Scientist: The target is a bacterial four helix bundle protein: MGNGEWAVGGDRPHERLDAWQQGTLLVKAIYGLSAGFPAEERFGLTQQMRRAAVSIPSNLAEGSARNGAREYAHFISVARGSLAELTTQIQIARMLGHLDDTTEILTLTDHVGRLLTGLHRKWSAQ

The starting design is a 63-residue minibinder: DEEEDEEDIELAEILVIVLKISGLDVDSPEEIRKFLRTIFPDLGDEDIDRLVDLVEAAVERMR

The predicted pose of the binder on its target:
Amino acid sequence: MGNGEWAVGGDRPHERLDAWQQGTLLVKAIYGLSAGFPAEERFGLTQQMRRAAVSIPSNLAEGSARNGAREYAHFISVARGSLAELTTQIQIARMLGHLDDTTEILTLTDHVGRLLTGLHRKWSAQ
Amino acid sequence: DEEEDEEDIELAEILVIVLKISGLDVDSPEEIRKFLRTIFPDLGDEDIDRLVDLVEAAVERMR
Repeated sequence: MGNGEWAVGGDRPHERLDAWQQGTLLVKAIYGLSAGFPAEERFGLTQQMRRAAVSIPSNLAEGSARNGAREYAHFISVARGSLAELTTQIQIARMLGHLDDTTEILTLTDHVGRLLTGLHRKWSAQ
Repeated sequence: DEEEDEEDIELAEILVIVLKISGLDVDSPEEIRKFLRTIFPDLGDEDIDRLVDLVEAAVERMR
């Protein structure tokens, strides 16, 4: 009932990278992307985007430590909210001229979004 | 014969994106391997080798 799908990857490559690990890949990408932002954004957009990104795997870890599908679904929902916040912040960074091409990072956020939506649907149906 | 899973292909493409955004050389097998070991420190050599192969194939597809 949840064994192996959410705590530990399986034997296949995609099964070894659970939602938490894919969330950490997004965090790494956001830290790399925002490292180039102007120093004036250090405590502004840079900090906000990094916080939103870190919130995603953090909430998945917290939800998986809880007992019960409803509790896990709630933390997945919070992670989805943080992803929406991050996606908006990426668009703001582009509008401010801190990013030129957002195609790849938005591909990554879209992938994580589909993953979280599927995970939320699965655990909400319990 | 392994069946290529669309999910494995998408994962490899995500890893290429992260490599590129992180400023790493996507054409260096050694940099790919180091990146993968950094992210997945508990994966064994066989699993890392499989991921390197998938990432290299994705690099070629995404050129």

Where do they meet?

Colleague: Binder helix 1 lies along a hydrophobic strip that includes target L17, L25, L33 and L108, bordered by target R12, H14, E104 and R114. Helix 2 and the following loop sit alongside. Structures and outcomes here are all computed: a prediction, not an assay, decides each verdict.

Scientist: Binder I39 in helix 2 touches target L25, while I48 in helix 3 has no steady partner. Does I39->V + I48->L gain affinity?

Colleague: Yes, predicted affinity improves, making this the working design. V39 meets target L17 instead, and L48 stays off the interface. The smaller valine may fit better, though either edit could be responsible.

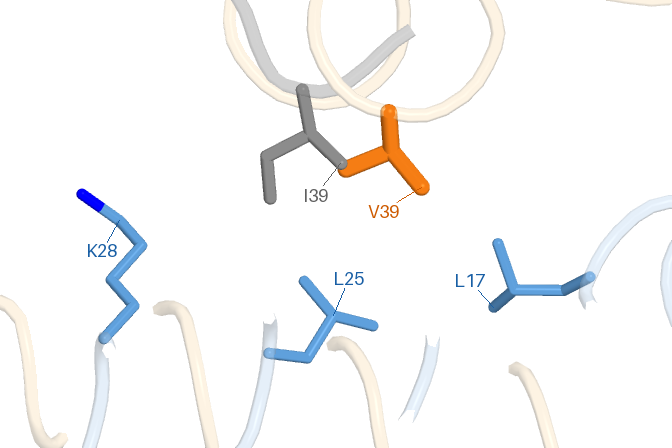
I39->V near target L17, L25 and K28, with the old side chain gray, the new one orange and target residues blue. Dashes in these pictures mark polar contacts in a single prediction; some don't hold up in repeat predictions, and the text doesn't count them.

Scientist: Binder loop residue D42 grazes target R16. Any binding penalty from D42->R?

Colleague: Yes, a predicted penalty, so D42 stays. The arginine finds no lasting partner and the binder shifts, possibly through repulsion from target R16.

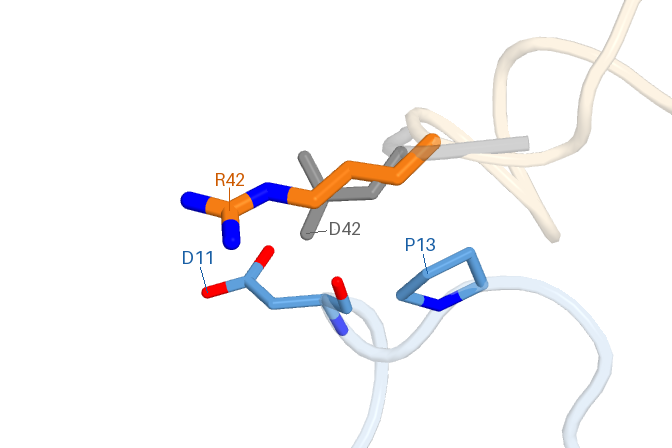
D42->R near target D11 and P13.

Scientist: In helix 1, L11 contacts target P13, H14 and L17, and I17 contacts target E104 and T107. Does L11->S + I17->N sacrifice binding strength?

Colleague: Yes, predicted strength falls sharply, and the binder cannot be placed reliably. Two polar replacements probably strip too much from its hydrophobic face.

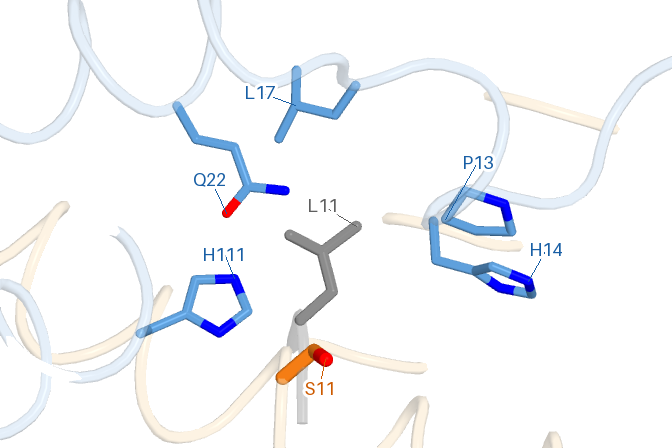
L11->S overlaid on the earlier pose, near target P13, H14 and L17.

Scientist: Binder loop residue F40 rests against target R16 and L17. Weaker or stronger with F40->H?

Colleague: Stronger in the prediction, so it joins the working design. H40 touches target L17 and Q21 and hydrogen bonds to the target R16 backbone, while binder D47 gains a salt bridge to that arginine. A polar ring seems to suit this edge of the site.

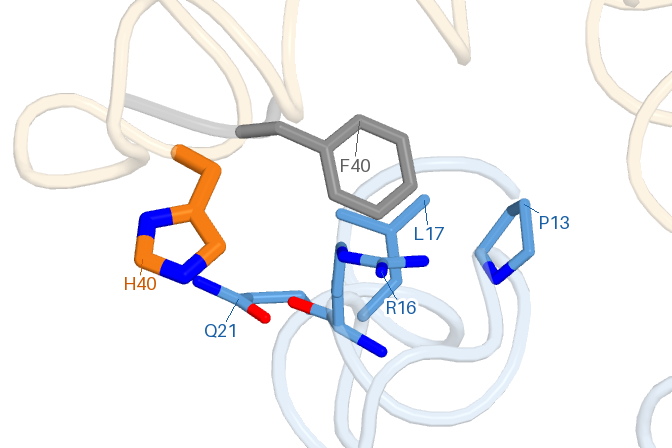
F40->H near target R16, L17 and Q21.

Scientist: Binder I17 lies against target E104 and T107, and D47 in helix 3 has that salt bridge. Does I17->F + D47->Y raise affinity?

Colleague: No, modelled affinity drops steeply, with no dependable pose. Tyrosine gives up the charge pairing and phenylalanine may crowd the interface, but their effects cannot be separated.

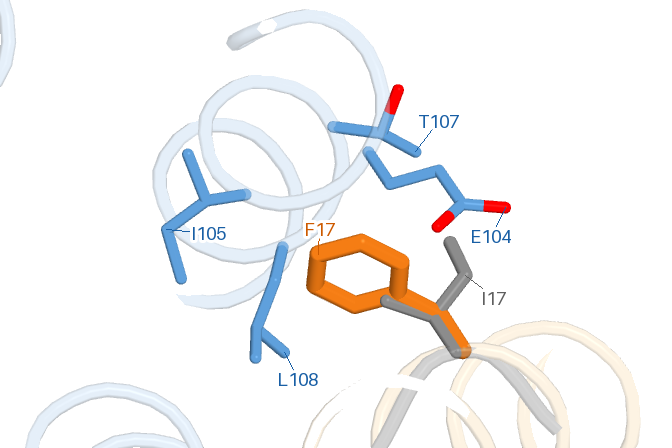
I17->F overlaid on the earlier pose, near target E104, T107 and L108.

Scientist: Loop residue L43 touches target R16, and L51 in helix 3 touches target P13. Any penalty from L43->F + L51->F?

Colleague: Yes, a large predicted one. F43 only brushes target E15 and L17, F51 only brushes target R16, and binder E7 loses target H14. The rings may be too bulky to nestle where the leucines do.

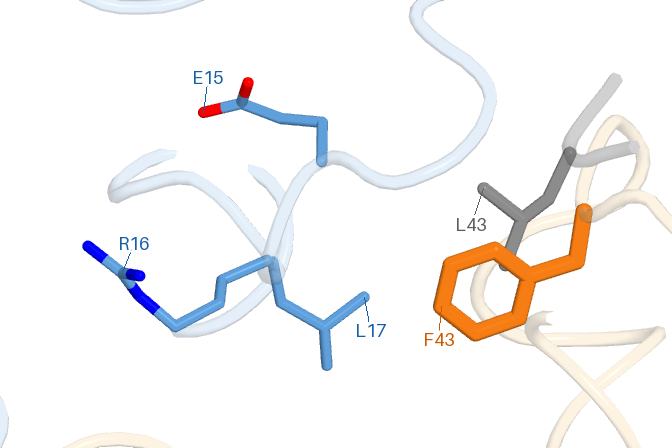
L43->F near target E15, R16 and L17.

Scientist: In helix 1, I21 sits among target A29, G32, L33 and I105, and S22 touches target K28. Does I21->W + S22->D sacrifice strength?

Colleague: Yes, the computed loss is large, and the binder's placement becomes uncertain. Aspartate could in principle pair with the lysine, but tryptophan may overfill the hydrophobic patch.

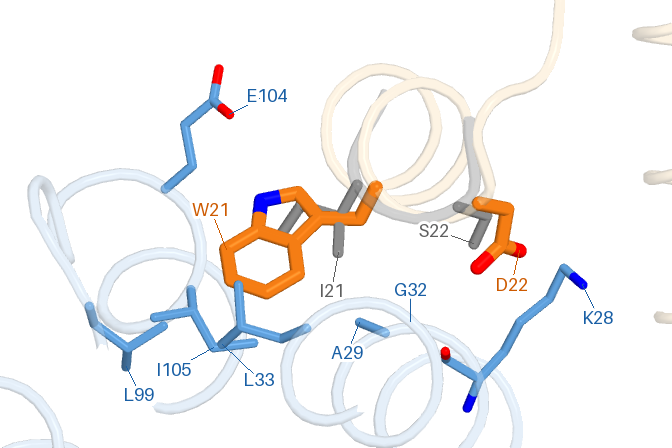
I21->W + S22->D overlaid on the earlier pose, near target K28, A29, L33 and I105.

Scientist: On the same helix, I14 contacts target T107, L108 and H111, while I21 covers that patch. Weaker or stronger with I14->T + I21->T?

Colleague: Far weaker, by prediction, with no clear docking arrangement. Threonine keeps isoleucine's branching but is smaller and polar, probably a poor match for these greasy surfaces.

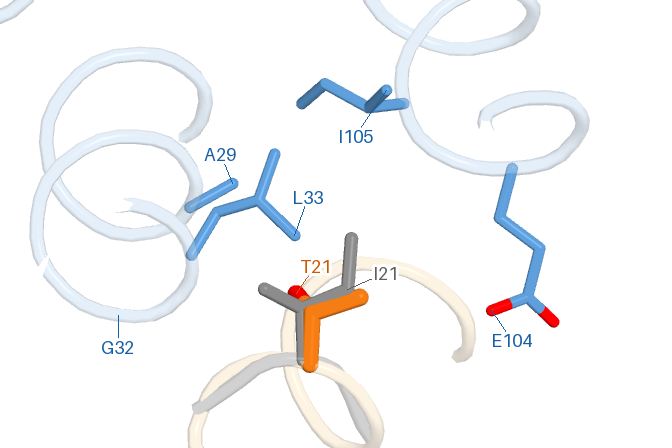
I21->T overlaid on the earlier pose, near target A29, L33 and I105.

Scientist: F35 in helix 2 covers target L25 and K28, and R50 in helix 3 sits near the similarly charged target R16. Does F35->R + R50->N gain affinity?

Colleague: No, expected affinity is much lower, and no trustworthy pose emerges. Any relief of repulsion at binder position 50 is perhaps outweighed by trading an aromatic ring for a positive charge beside target K28.

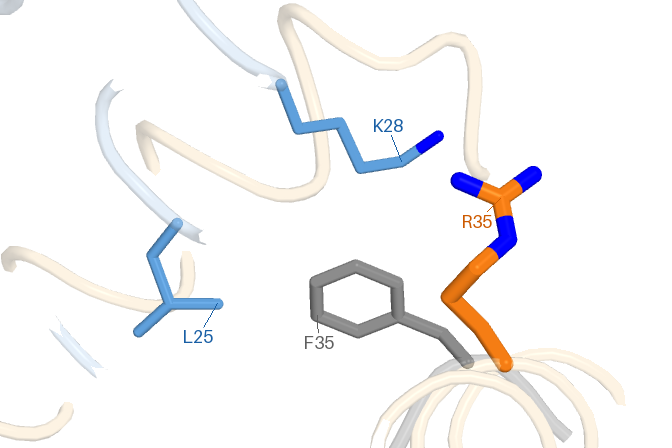
F35->R overlaid on the earlier pose, near target L25 and K28.

Scientist: Binder L11 now rests on target H14 and L17, and L51 on target P13. Any penalty from L11->N + L51->V?

Colleague: Yes, a heavy predicted penalty, with the pose unresolved. Both variants with a polar residue at binder position 11 fare badly, suggesting it needs a hydrophobic one, though each carries a second edit.

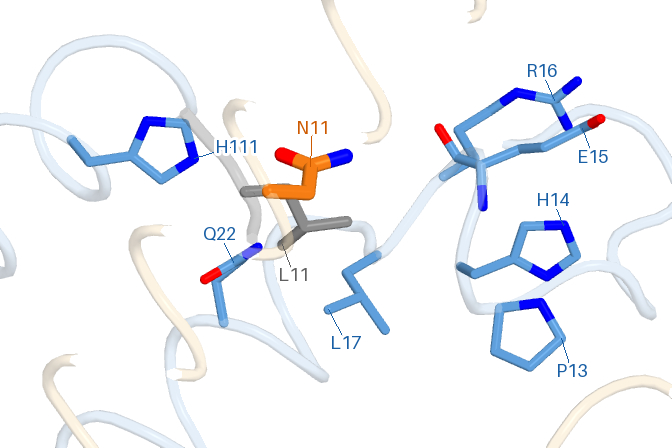
L11->N near target P13, H14 and L17.

Scientist: Does I14->L + L51->F sacrifice strength? Those binder residues touch target T107, L108 and H111, and target P13, respectively.

Colleague: Yes, much of the modelled strength goes, and the binder has no reliable placement. Both positions remain hydrophobic, so shape is the likelier problem.

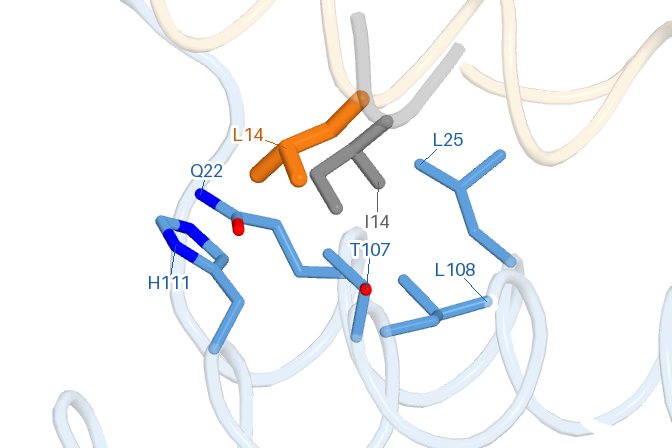
I14->L near target T107, L108 and H111.

Scientist: And I14->V alone, facing the same target T107, L108 and H111: weaker or stronger?

Colleague: Much weaker in the prediction. V14 keeps target L108 and H111 but loses T107, and binder E7 and D8 lose contacts with target H14 and P13. Valine is just one carbon smaller, so isoleucine's full reach apparently helps seat the helix.

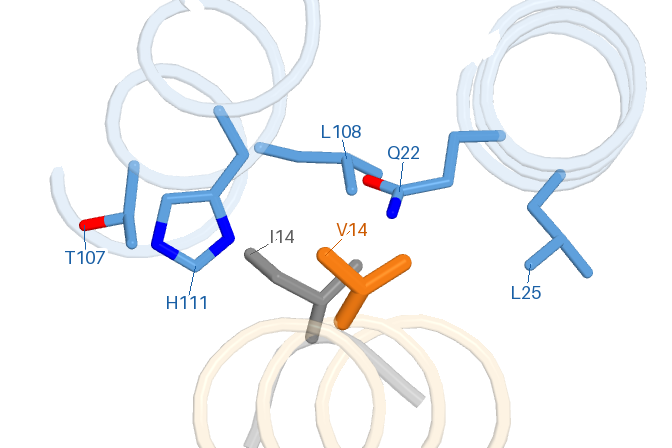
I14->V near target T107, L108 and H111.

Scientist: In helix 1, E7 hydrogen bonds to target H14, and V18 touches target L25 and K28. Is E7->S + V18->Q a gain in affinity?

Colleague: No, predicted affinity falls a long way. S7 has no stable contact, Q18 touches target L25 and L108 and hydrogen bonds to the L25 backbone, and the binder moves. Accommodating an amide among leucines may cost more than that bond returns.

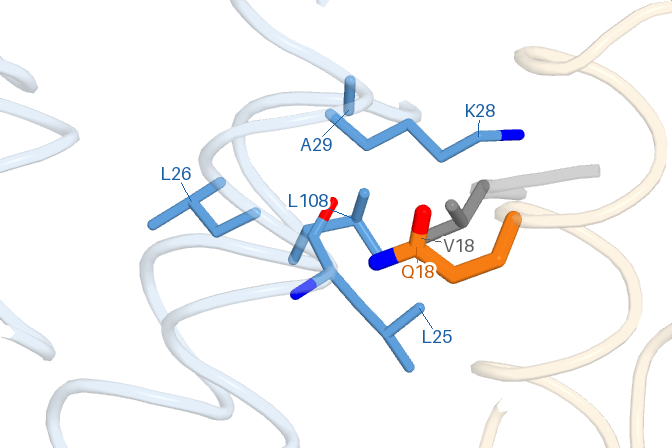
V18->Q near target L25, K28 and L108.

Scientist: Also in helix 1, E4 pairs with target R12, while E10 pairs with target R114 and hydrogen bonds to target H111. Any penalty from E4->K + E10->D?

Colleague: Yes, a large computed penalty. Neither new residue holds a target contact, and the pose changes. Lysine probably repels target R12, and aspartate may be too short to reach glutamate's partners.

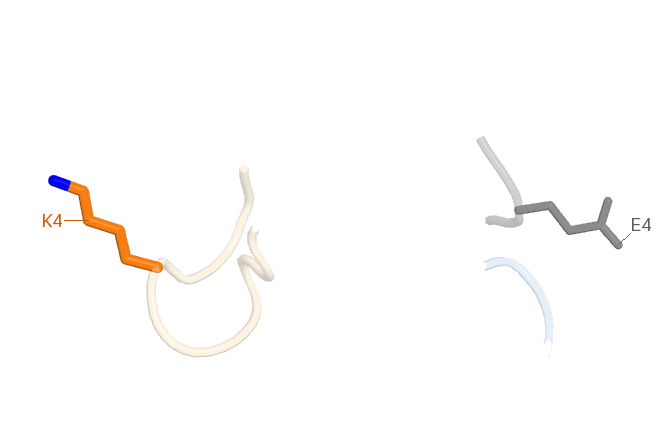
E4->K with the old binder overlaid on the new pose and no target residue close enough to draw.

Scientist: T38 in helix 2 has no steady target contact. Does T38->E sacrifice strength?

Colleague: Yes, predicted strength drops greatly, and the pose becomes uncertain. The contacts do not explain this.

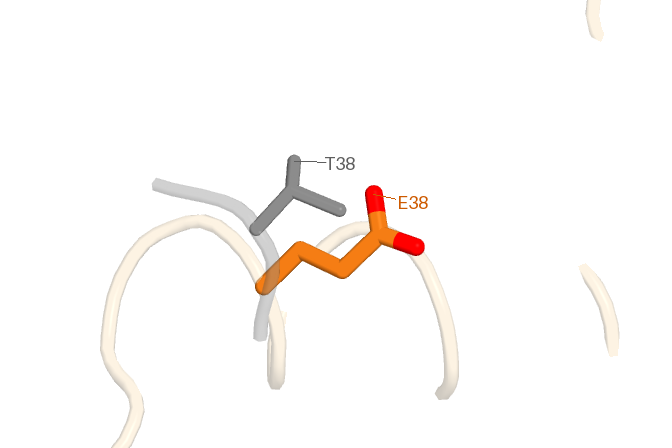
T38->E, with no target residue near enough to show.

Scientist: In helix 1, I17 touches target E104 and T107, and K20 forms a salt bridge with target E104. Weaker or stronger with I17->V + K20->F?

Colleague: Far weaker as modelled, without a credible pose. Phenylalanine cannot form the salt bridge and valine offers less surface, so either could contribute.

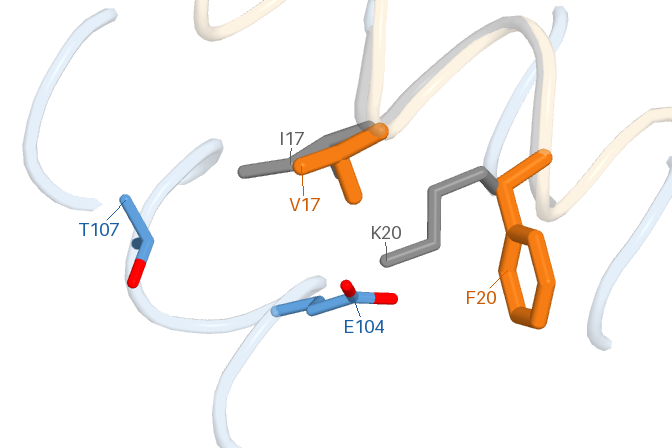
I17->V + K20->F overlaid on the earlier pose, near target E104 and T107.

Scientist: L15 in helix 1 contacts target L17 and L25, and F35 in helix 2 contacts target L25 and K28. Does L15->V + F35->H improve affinity?

Colleague: No, expected affinity is greatly reduced, and the binder cannot be positioned with confidence. Both edits probably thin the hydrophobic cover over target L25.

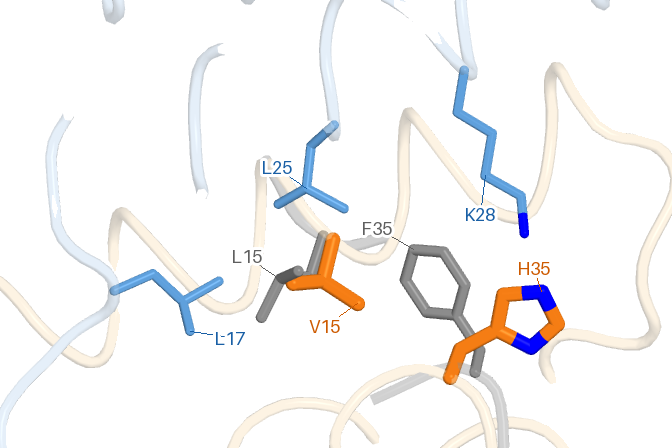
L15->V + F35->H near target L17, L25 and K28.

Scientist: Binder K20 pairs with target E104, and S22 touches target K28. Any penalty from K20->R + S22->L?

Colleague: None; it's a predicted bonus, and both enter the working design. R20 keeps the salt bridge, and L22 lies against target K28. Binder D5, L11 and T38 gain contacts with target R12, Q22 and K28, respectively, although binder V18 loses target L25 and K28. Leucine may cover the lysine's hydrocarbon stem better, but neither edit is tested alone.

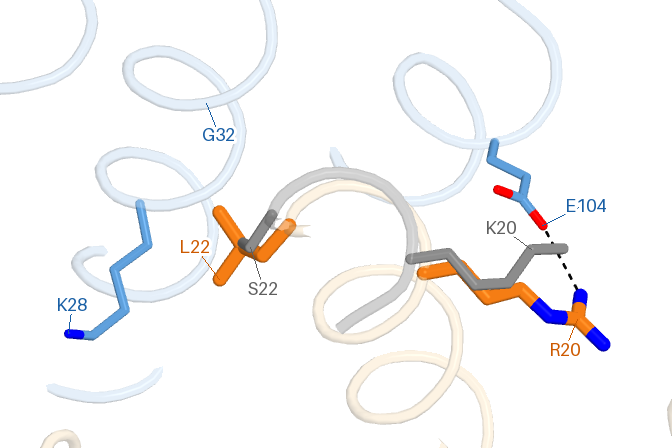
K20->R + S22->L near target K28, G32 and E104.

Scientist: E7 in helix 1 hydrogen bonds to target H14, and R50 in helix 3 now just grazes target V8. Does E7->A + R50->D sacrifice strength?

Colleague: No, predicted strength improves, and both are kept. A7 still touches target H14, while binder E4 takes over the hydrogen bond, giving up its salt bridge to target R12 and approaching the like charge of target E15. D50 has no steady partner, though its charge may suit the neighborhood of target R16. The credit could belong to either edit.

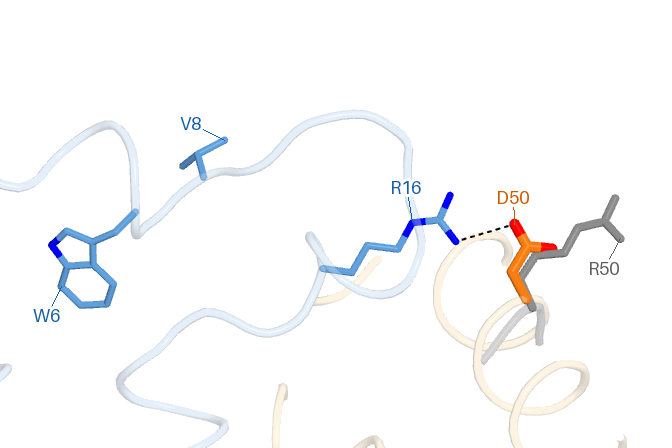
R50->D near target W6, V8 and R16.

Scientist: Which design comes out best overall?

Colleague: This working design, with E7->A + K20->R + S22->L + I39->V + F40->H + I48->L + R50->D, is predicted to bind far better than the start: DEEEDEADIELAEILVIVLRILGLDVDSPEEIRKFLRTVHPDLGDEDLDDLVDLVEAAVERMR

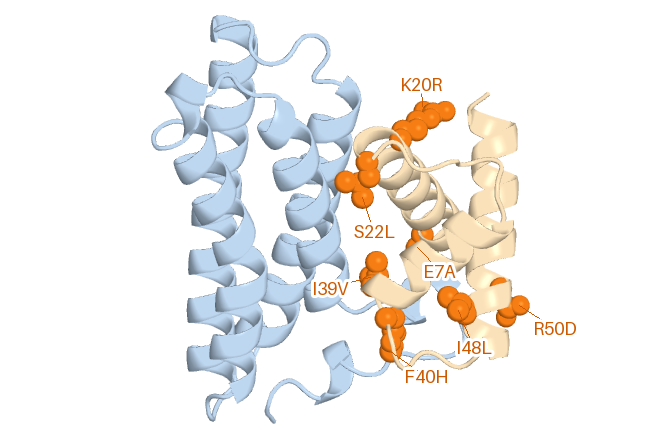
The final complex, with the target pale blue, the binder pale orange and side chains that differ from the start as orange spheres.

Scientist: So what does this target want from a binder?

Colleague: The predictions favor a closely fitted hydrophobic face on binder helix 1, made of L11, I14, L15, I17, V18 and I21, supported by F35, L43 and L51. The case for I14 is clearest, since valine alone costs so much; the others rest on paired edits.

Around that face, they favor complementary charges: binder D5 and D8 at target R12, E10 at target R114, D47 at target R16, and a basic residue at position 20 for target E104. Histidine is preferred to phenylalanine at binder position 40, while A7, L22, V39, L48 and D50 are favored only as parts of pairs.

They argue against polar residues in the hydrophobic face, aromatic bulk in place of its fitted aliphatic side chains, and shortening or reversing the charged residues that pair with the target. They also disfavor binder R42 and E38, even though the residues they replace make little contact.